Engineer: How does a small binder grip a helical surface that is mostly greasy, with only scattered hydroxyls and backbone groups for hydrogen bonding? The target is a MotA/TolQ/ExbB proton channel domain-containing protein from Treponema.

Target sequence: MRLIEFINLGGPLNWVLAAILCFCFCQCLERGIYFFQTRKGSKNDVLKRLQEKTAPFAALPEEVRQKEFVKESTLLYYEMNRGLWLLNFISAVSPSIGLLGTVTGLIGSFSKMAEVGAAVNIQDLSGGIWEAMLTTAFGMIISIPALLCYRTFKRIIEKRMMLMDLYGQECGKAAGQMQG

Starting minibinder, our initial baseline: QVELIAAEAVAVEAAYRYGEEEIRRLERRVGGSPEGREVVRQARRLLREVHRALQAHVFVHFLLAQ

Backbone model:
């Protein structure tokens, strides 16, 4: 009830922002669960999966091993990045959607003041503008957590990619030492 | 995204100018009485507070974009 009243106070743009918030929360949750399930030492550890997928190629020529390593690491990179561009997009655009609501509400409130003229009630004007300002606050409430989640997940991916690159270098070095 | 934030700043200033003009029109219509002058003063205060809040919002959005 109180959430529904808050959303209705901000006008129709608040309903758009509420939908964006719900989607953003679900995406953050799904990705958070994914990164927990693929953490170091788990059954689905990303580095272990890379090691398992590239192990059959250890006896092949260096060019073939390198090509398969790049292929598998690239596939894992895309798996980890799934849906993250939407978090970044939402964090960039939600504040602007909120501002749009307040600017249109401000213009509407002062236009109504012009219609009423001398009978203007300042409490009505203030209430209309307060209602419009809720959309601006809502836009920021969505944007800040979305950006924080996005940057956290990108940092995790970056760390995992670095570890996969080190594993690839070690495999190439071990093969070179055996031949050399 | 800098273009989006710049557009926000332009929109905030345009909304402020519109509000000031409407307050001036009200002042011309009711400024002859003490009650009318008080309403105009309160409307002007409200507009300034909202303008300040919107400028802060644009600034925070700019910081988040860095």
């Amino acid at each position: 009830m109180r959430l529904i009243e808050f959303i209705n106070l901000g006008g129709p743009l608040n309903w758009v922002l509420a939908a964006i918030l719900c989607f953003c929360f679900c995406q953050c949750l799904e990705r958070g669960i994914y990164f927990f399930q693929t953490r170091k030492g788990s059954k689905n550890d990303v580095l272990k999966r890379l090691q398992e997928k590239t192990a059959p190629f250890a006896a092949l020529p260096e060019e073939v091993r390198q090509k398969e390593f790049v292929k598998e690491s690239t596939l894992l990179y895309y798996e980890m990045n799934r849906g993250l561009w939407l978090l970044n997009f939402i964090s960039a655009v939600s504040p602007s959607i909120g501002l749009l609501g307040t600017v249109t509400g401000l213009i509407g409130s002062f236009s109504k003041m012009a219609e009423v003229g001398a009978a203007v009630n300042i409490q009505d004007l203030s209430g209309g503008i307060w209602e419009a300002m809720l959309t601006t606050a809502f836009g920021m409430i969505i944007s800040i957590p979305a950006l924080l989640c996005y940057r956290t997940f990108k940092r995790i991916i970056e760390k995992r990619m670095m570890l996969m690159d080190l594993y690839g270098q070690e495999c190439g070095k071990a093969a070179g030492q055996m031949q050399g | 995204q800098v273009e989006l934030i710049a557009a926000e700043a332009v929109a905030v200033e345009a909304a402020y100018r519109y509000g000031e003009e409407e307050i001036r029109r009200l002042e011309r219509r009711v400024g002859g009485s003490p009650e009318g002058r008080e309403v105009v003063r309160q409307a002007r205060r409200l507009l300034r507070e909202v303008h300040r809040a919107l400028q802060a919002h644009v600034f925070v959005h700019f910081l988040l974009a860095q």

Analyst: The structures and binding outcomes we discuss are all computed, not measured. The binder lays two helices along the site. Residues we number up to 66 are the binder's, and those above 90 are the target's.

Engineer: L26, in the first helix, rests against M113 and G117. Would L26F be a step backward?

Analyst: Yes, predicted binding worsens sharply. No reliable bound arrangement emerges, but a rigid ring may fit poorly so near the target's backbone.

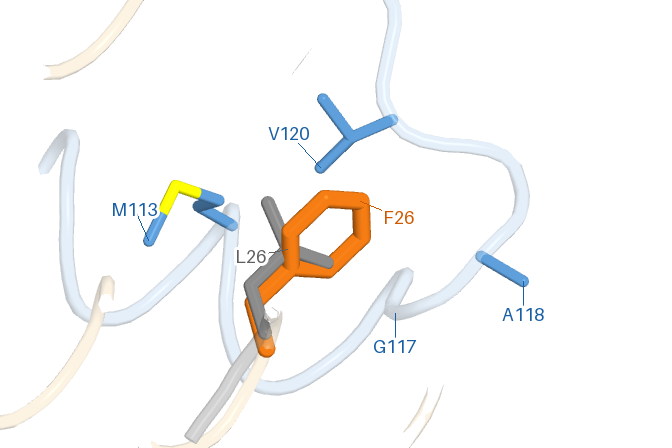
L26F overlaid on the baseline pose near M113, G117 and V120, with the old side chain gray, the new one orange and target residues blue. Dashes in these pictures mark polar contacts in a single prediction; the discussion ignores those that don't recur across predictions.

Engineer: V12, also in the first helix, touches L99. Does V12M raise, lower or preserve binding?

Analyst: It lowers predicted binding greatly, leaving the binder's placement uncertain. Perhaps methionine is too long for the space valine fills.

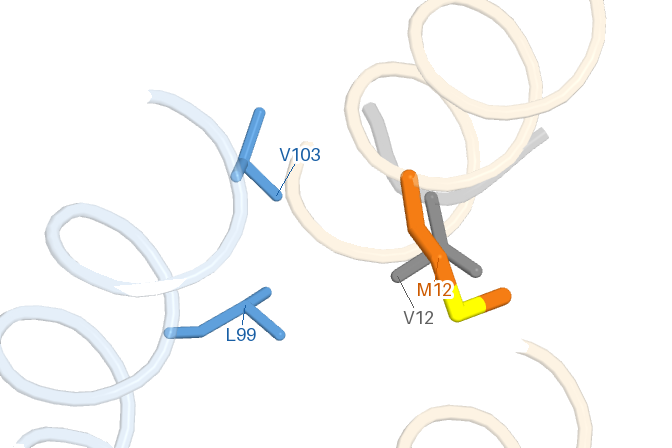
V12M overlaid on the baseline pose, beside L99 and V103.

Engineer: L64, late in the second helix, meets I144 and L147, and its backbone hydrogen-bonds to R151. Is L64Y likely to make the binder stickier?

Analyst: No, likely unchanged. Tyrosine contacts P95, M140 and L147, keeps the backbone bond and adds one to S143. Losing the Y18 bond to S111 and the V50 contact with M133 may offset that.

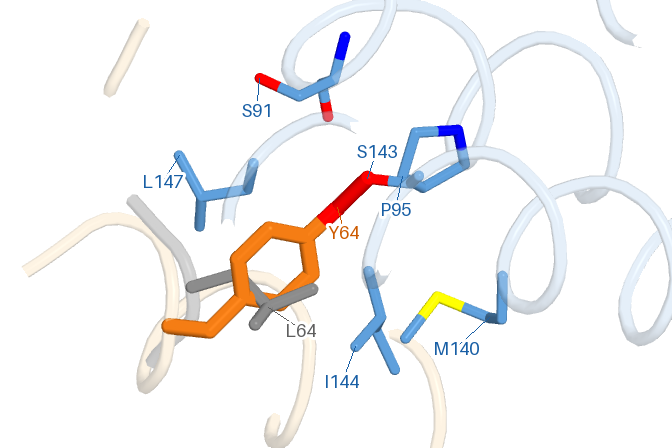
L64Y among P95, M140, S143 and L147.

Engineer: L54, in the second helix, sits against L99 and T102. What's the verdict on L54A?

Analyst: Unfavorable: much weaker predicted binding, without a dependable pose. Alanine probably leaves a hollow in the nonpolar interface.

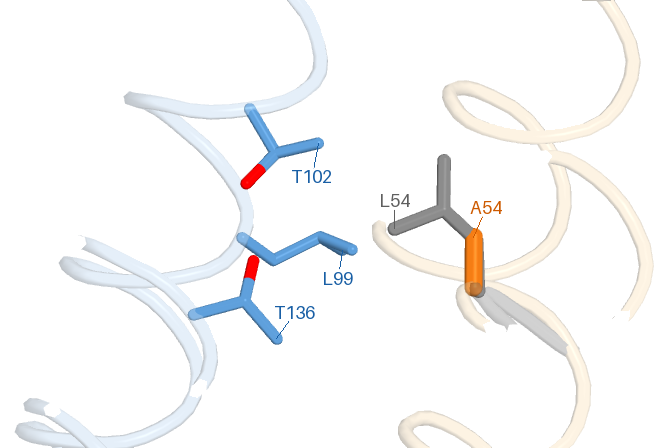
L54A overlaid on the baseline pose, near L99, T102 and T136.

Engineer: V39, early in the second helix, touches V120 in a target loop. Does V39K gain or lose affinity?

Analyst: It gains predicted affinity and becomes the baseline. Lysine lies against I122 and hydrogen-bonds to the backbone of A118 and V120, plausibly satisfying exposed loop carbonyls as valine cannot. Elsewhere, E8 adds a bond to the S96 backbone, while V50 leaves M133.

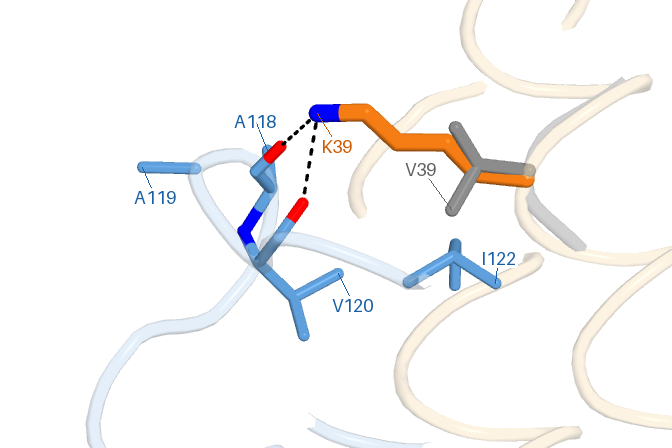
V39K beside A118, V120 and I122.

Engineer: In the first helix, Y18 contacts I107, F110 and S111; L26 contacts M113, G117 and now V120; R29 grazes A114 and G117. Does Y18L+L26I+R29Q improve recognition?

Analyst: No, predicted recognition worsens. L18 keeps only I107, I26 loses V120, and Q29 just brushes G117 and A118. Reduced coverage may be responsible, though no single swap can be blamed.

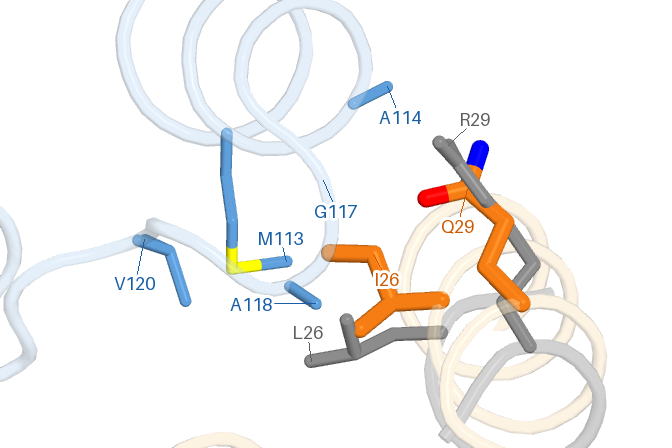
L26I and R29Q near M113, A114, G117, A118 and V120.

Engineer: E22, in the first helix, skims F110, M113 and A114; K39 bonds to the loop; V60, in the second, touches M140. Would E22M+K39V+V60F set us back?

Analyst: No, the prediction is more like standing still. M22 settles against F110, S111 and A114, and F60 adds I144, but V39 trades the loop bonds for nonpolar contact with V120 and I122. Gains and losses may cancel. We keep the baseline.

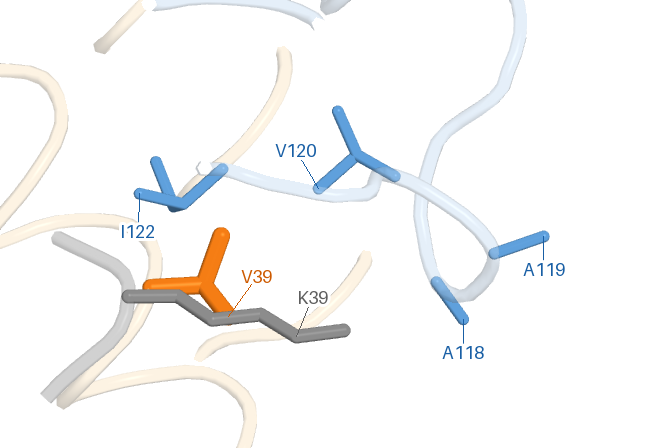
K39V beside A118, V120 and I122.

Engineer: L26 and K39 flank that loop, while V50, midway along the second helix, meets L106 and I129. Does L26Q+K39F+V50A raise, lower or preserve binding?

Analyst: It lowers predicted binding greatly, and the binder sits differently. Q26 moves to F110, F39 lies among S109, F110, M113, L125 and I129, and A50 only grazes L99 and T136. Removing the loop bonds and nonpolar bulk together may undermine the original fit.

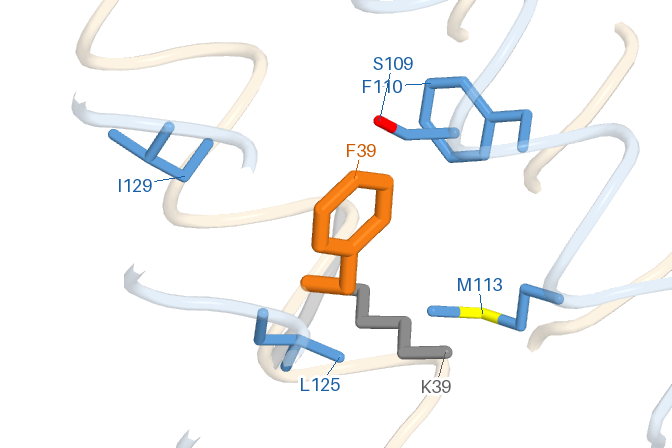
K39F near S109, F110, M113, L125 and I129, with the old binder overlaid on the new pose.

Engineer: L26 covers M113, G117 and V120; L46, in the second helix, spans L125, S126 and I129; L64 meets I144 and L147. Is L26Y+L46Q+L64W likely to be stickier?

Analyst: No, likely far less sticky. Y26 adds A118 and W64 adds L148, but Q46 retains only S126, now hydrogen-bonded, and V60 loses M140. A ring at 26 is suspect, given L26F, though this trial doesn't isolate it.

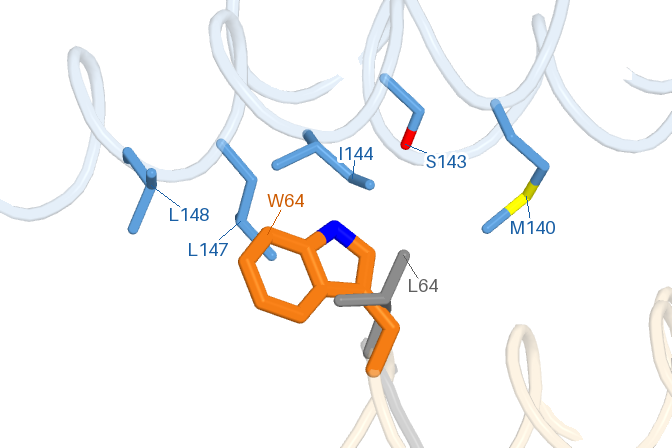
L64W near M140, I144, L147 and L148.

Engineer: In the first helix, A15 lightly touches V103, L106 and I107, while E22 and R29 skim the region around A114. What's the verdict on A15D+E22V+R29T?

Analyst: Unfavorable: weaker predicted binding. D15 presses against V103 and L106, V22 engages F110, M113 and A114, T29 makes no lasting contact, and L47 loses L106. Burying a carboxylate among greasy residues is a plausible cost, untested alone.

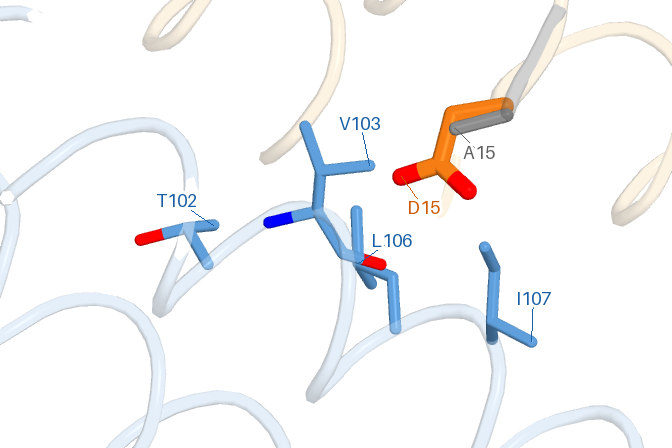
A15D facing V103, L106 and I107.

Engineer: Back to L46, against L125, S126 and I129. Does L46V gain or lose affinity?

Analyst: Neither; predicted affinity is about conserved. The shorter valine reaches only S126, suggesting the other contacts are dispensable here.

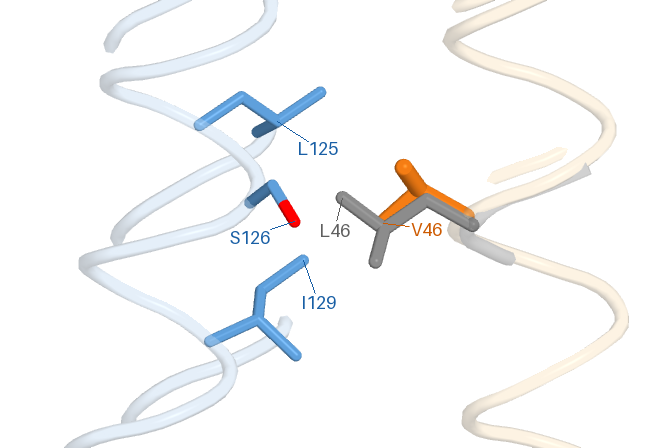
L46V beside L125, S126 and I129.

Engineer: In the first helix, E8 bonds to the side chain and backbone of S96 and touches L99, while A11 grazes V103. In the second, H61 bonds to the A92 backbone and meets P95. Does E8K+A11V+H61Q improve recognition?

Analyst: No, predicted recognition worsens. K8 keeps L99 and the S96 side-chain bond, V11 engages V103, and Q61 touches P95 and M140. Both backbone bonds disappear, along with the L4–S96, V12–L99 and L46–I129 contacts, which together may outweigh the additions.

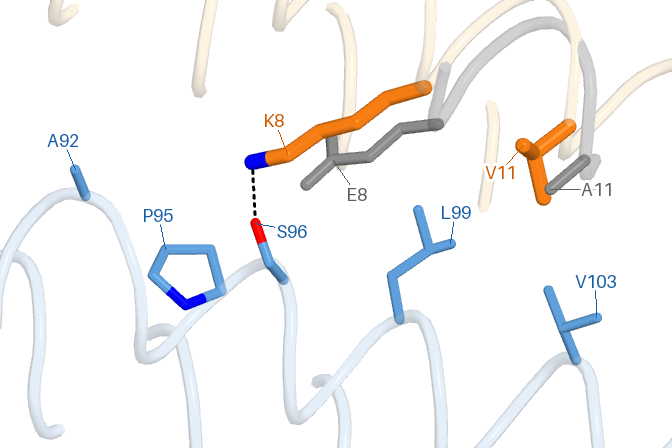
E8K and A11V near S96, L99 and V103.

Engineer: L4, early in the first helix, leans on S96. Would L4M be a step backward?

Analyst: No, predicted binding holds about level. Methionine merely brushes A92, V93 and S96, so close packing at this edge seems optional.

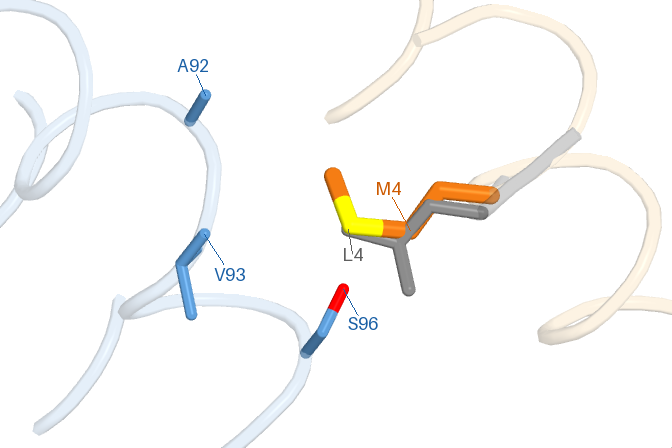
L4M near A92, V93 and S96.

Engineer: E22 only skims F110, M113 and A114. Does E22I raise, lower or preserve binding?

Analyst: It roughly preserves predicted binding. Isoleucine sits more firmly against those residues, while Q1 engages A92 and L4 gains V93. The contacts don't explain the absence of a gain.

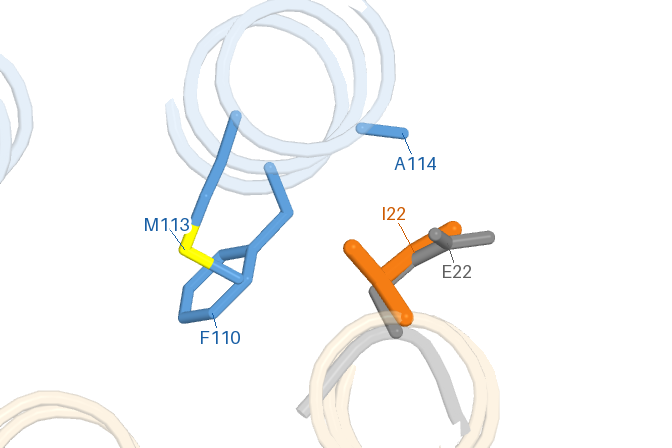
E22I against F110, M113 and A114.

Engineer: Is L26R, replacing the leucine against M113, G117 and V120, likely to be stickier?

Analyst: No, likely less sticky. Arginine bonds to the G117 backbone but gives up leucine's packing. V30 also loses A118, and K39 loses its loop bonds, suggesting that the long, charged side chain disturbs its neighbors.

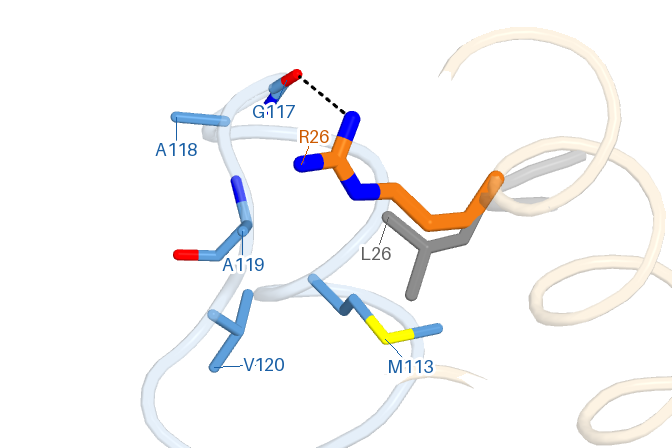
L26R near M113, G117, A118 and V120.

Engineer: Q1, at the binder's tip, grazes A92; E22 skims F110, M113 and A114; L64 meets I144 and L147. What's the verdict on Q1S+E22M+L64M?

Analyst: Favorable: stronger predicted binding, making this the baseline. S1 has no persistent contact, M22 lies against F110, S111 and A114, and M64 spreads across M140, S143, I144 and L147, with a backbone bond to R151. L4 also gains V93. Flexible methionines may mold well to these largely nonpolar patches, but no swap earns individual credit.

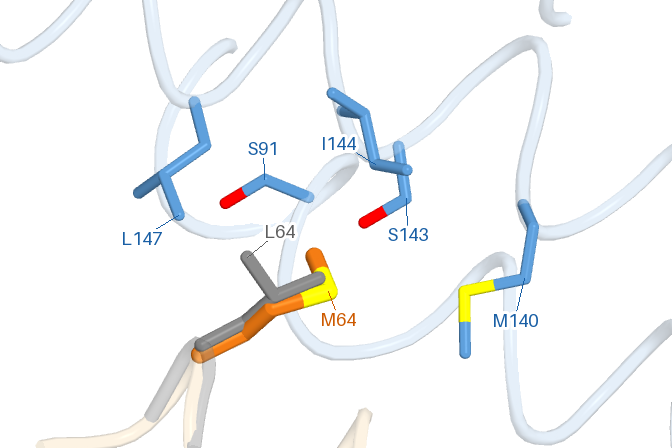
L64M among M140, S143, I144 and L147.

Engineer: Which design comes out best overall?

Analyst: The one carrying Q1S+E22M+V39K+L64M. Its predicted binding is far better than the starting design's, with a confidently modelled interface.

Final sequence: SVELIAAEAVAVEAAYRYGEEMIRRLERRVGGSPEGREKVRQARRLLREVHRALQAHVFVHFLMAQ

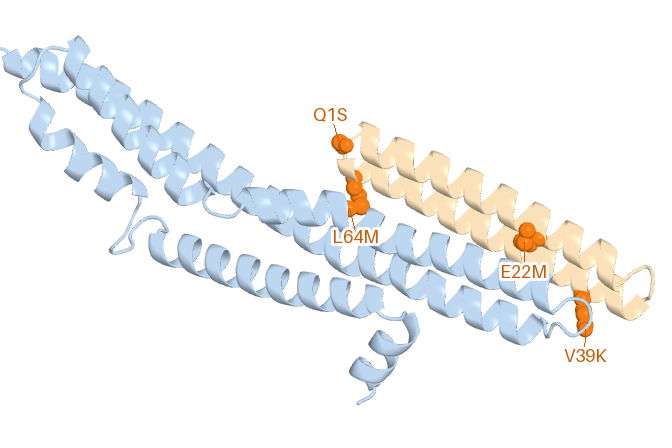
The final complex, with the target pale blue, the binder pale orange and side chains that differ from the start as orange spheres.

Engineer: So what does this target want from a binder?

Analyst: The predictions favor well-fitted nonpolar side chains: compact valine at 12 and full-sized leucine at 54 around L99, and leucine at 26 against M113, G117 and V120. I23, L47 and V50 extend that surface across F110, L106 and I129. Methionines at 22 and 64 are favored as part of a combination.

They also favor polar groups that reach the target's backbone, most clearly lysine at 39 for A118 and V120. E8, H57 and H61 bond to the backbone around A92, P95 and S96, and Y18 to the S111 side chain, though none is tested alone.

Positions 4, 22, 46 and 64 tolerate some variation. The predictions argue against a ring or arginine at 26, methionine at 12, alanine at 54 and, more tentatively, a charge at 15. Extra contacts alone do not ensure better predicted binding.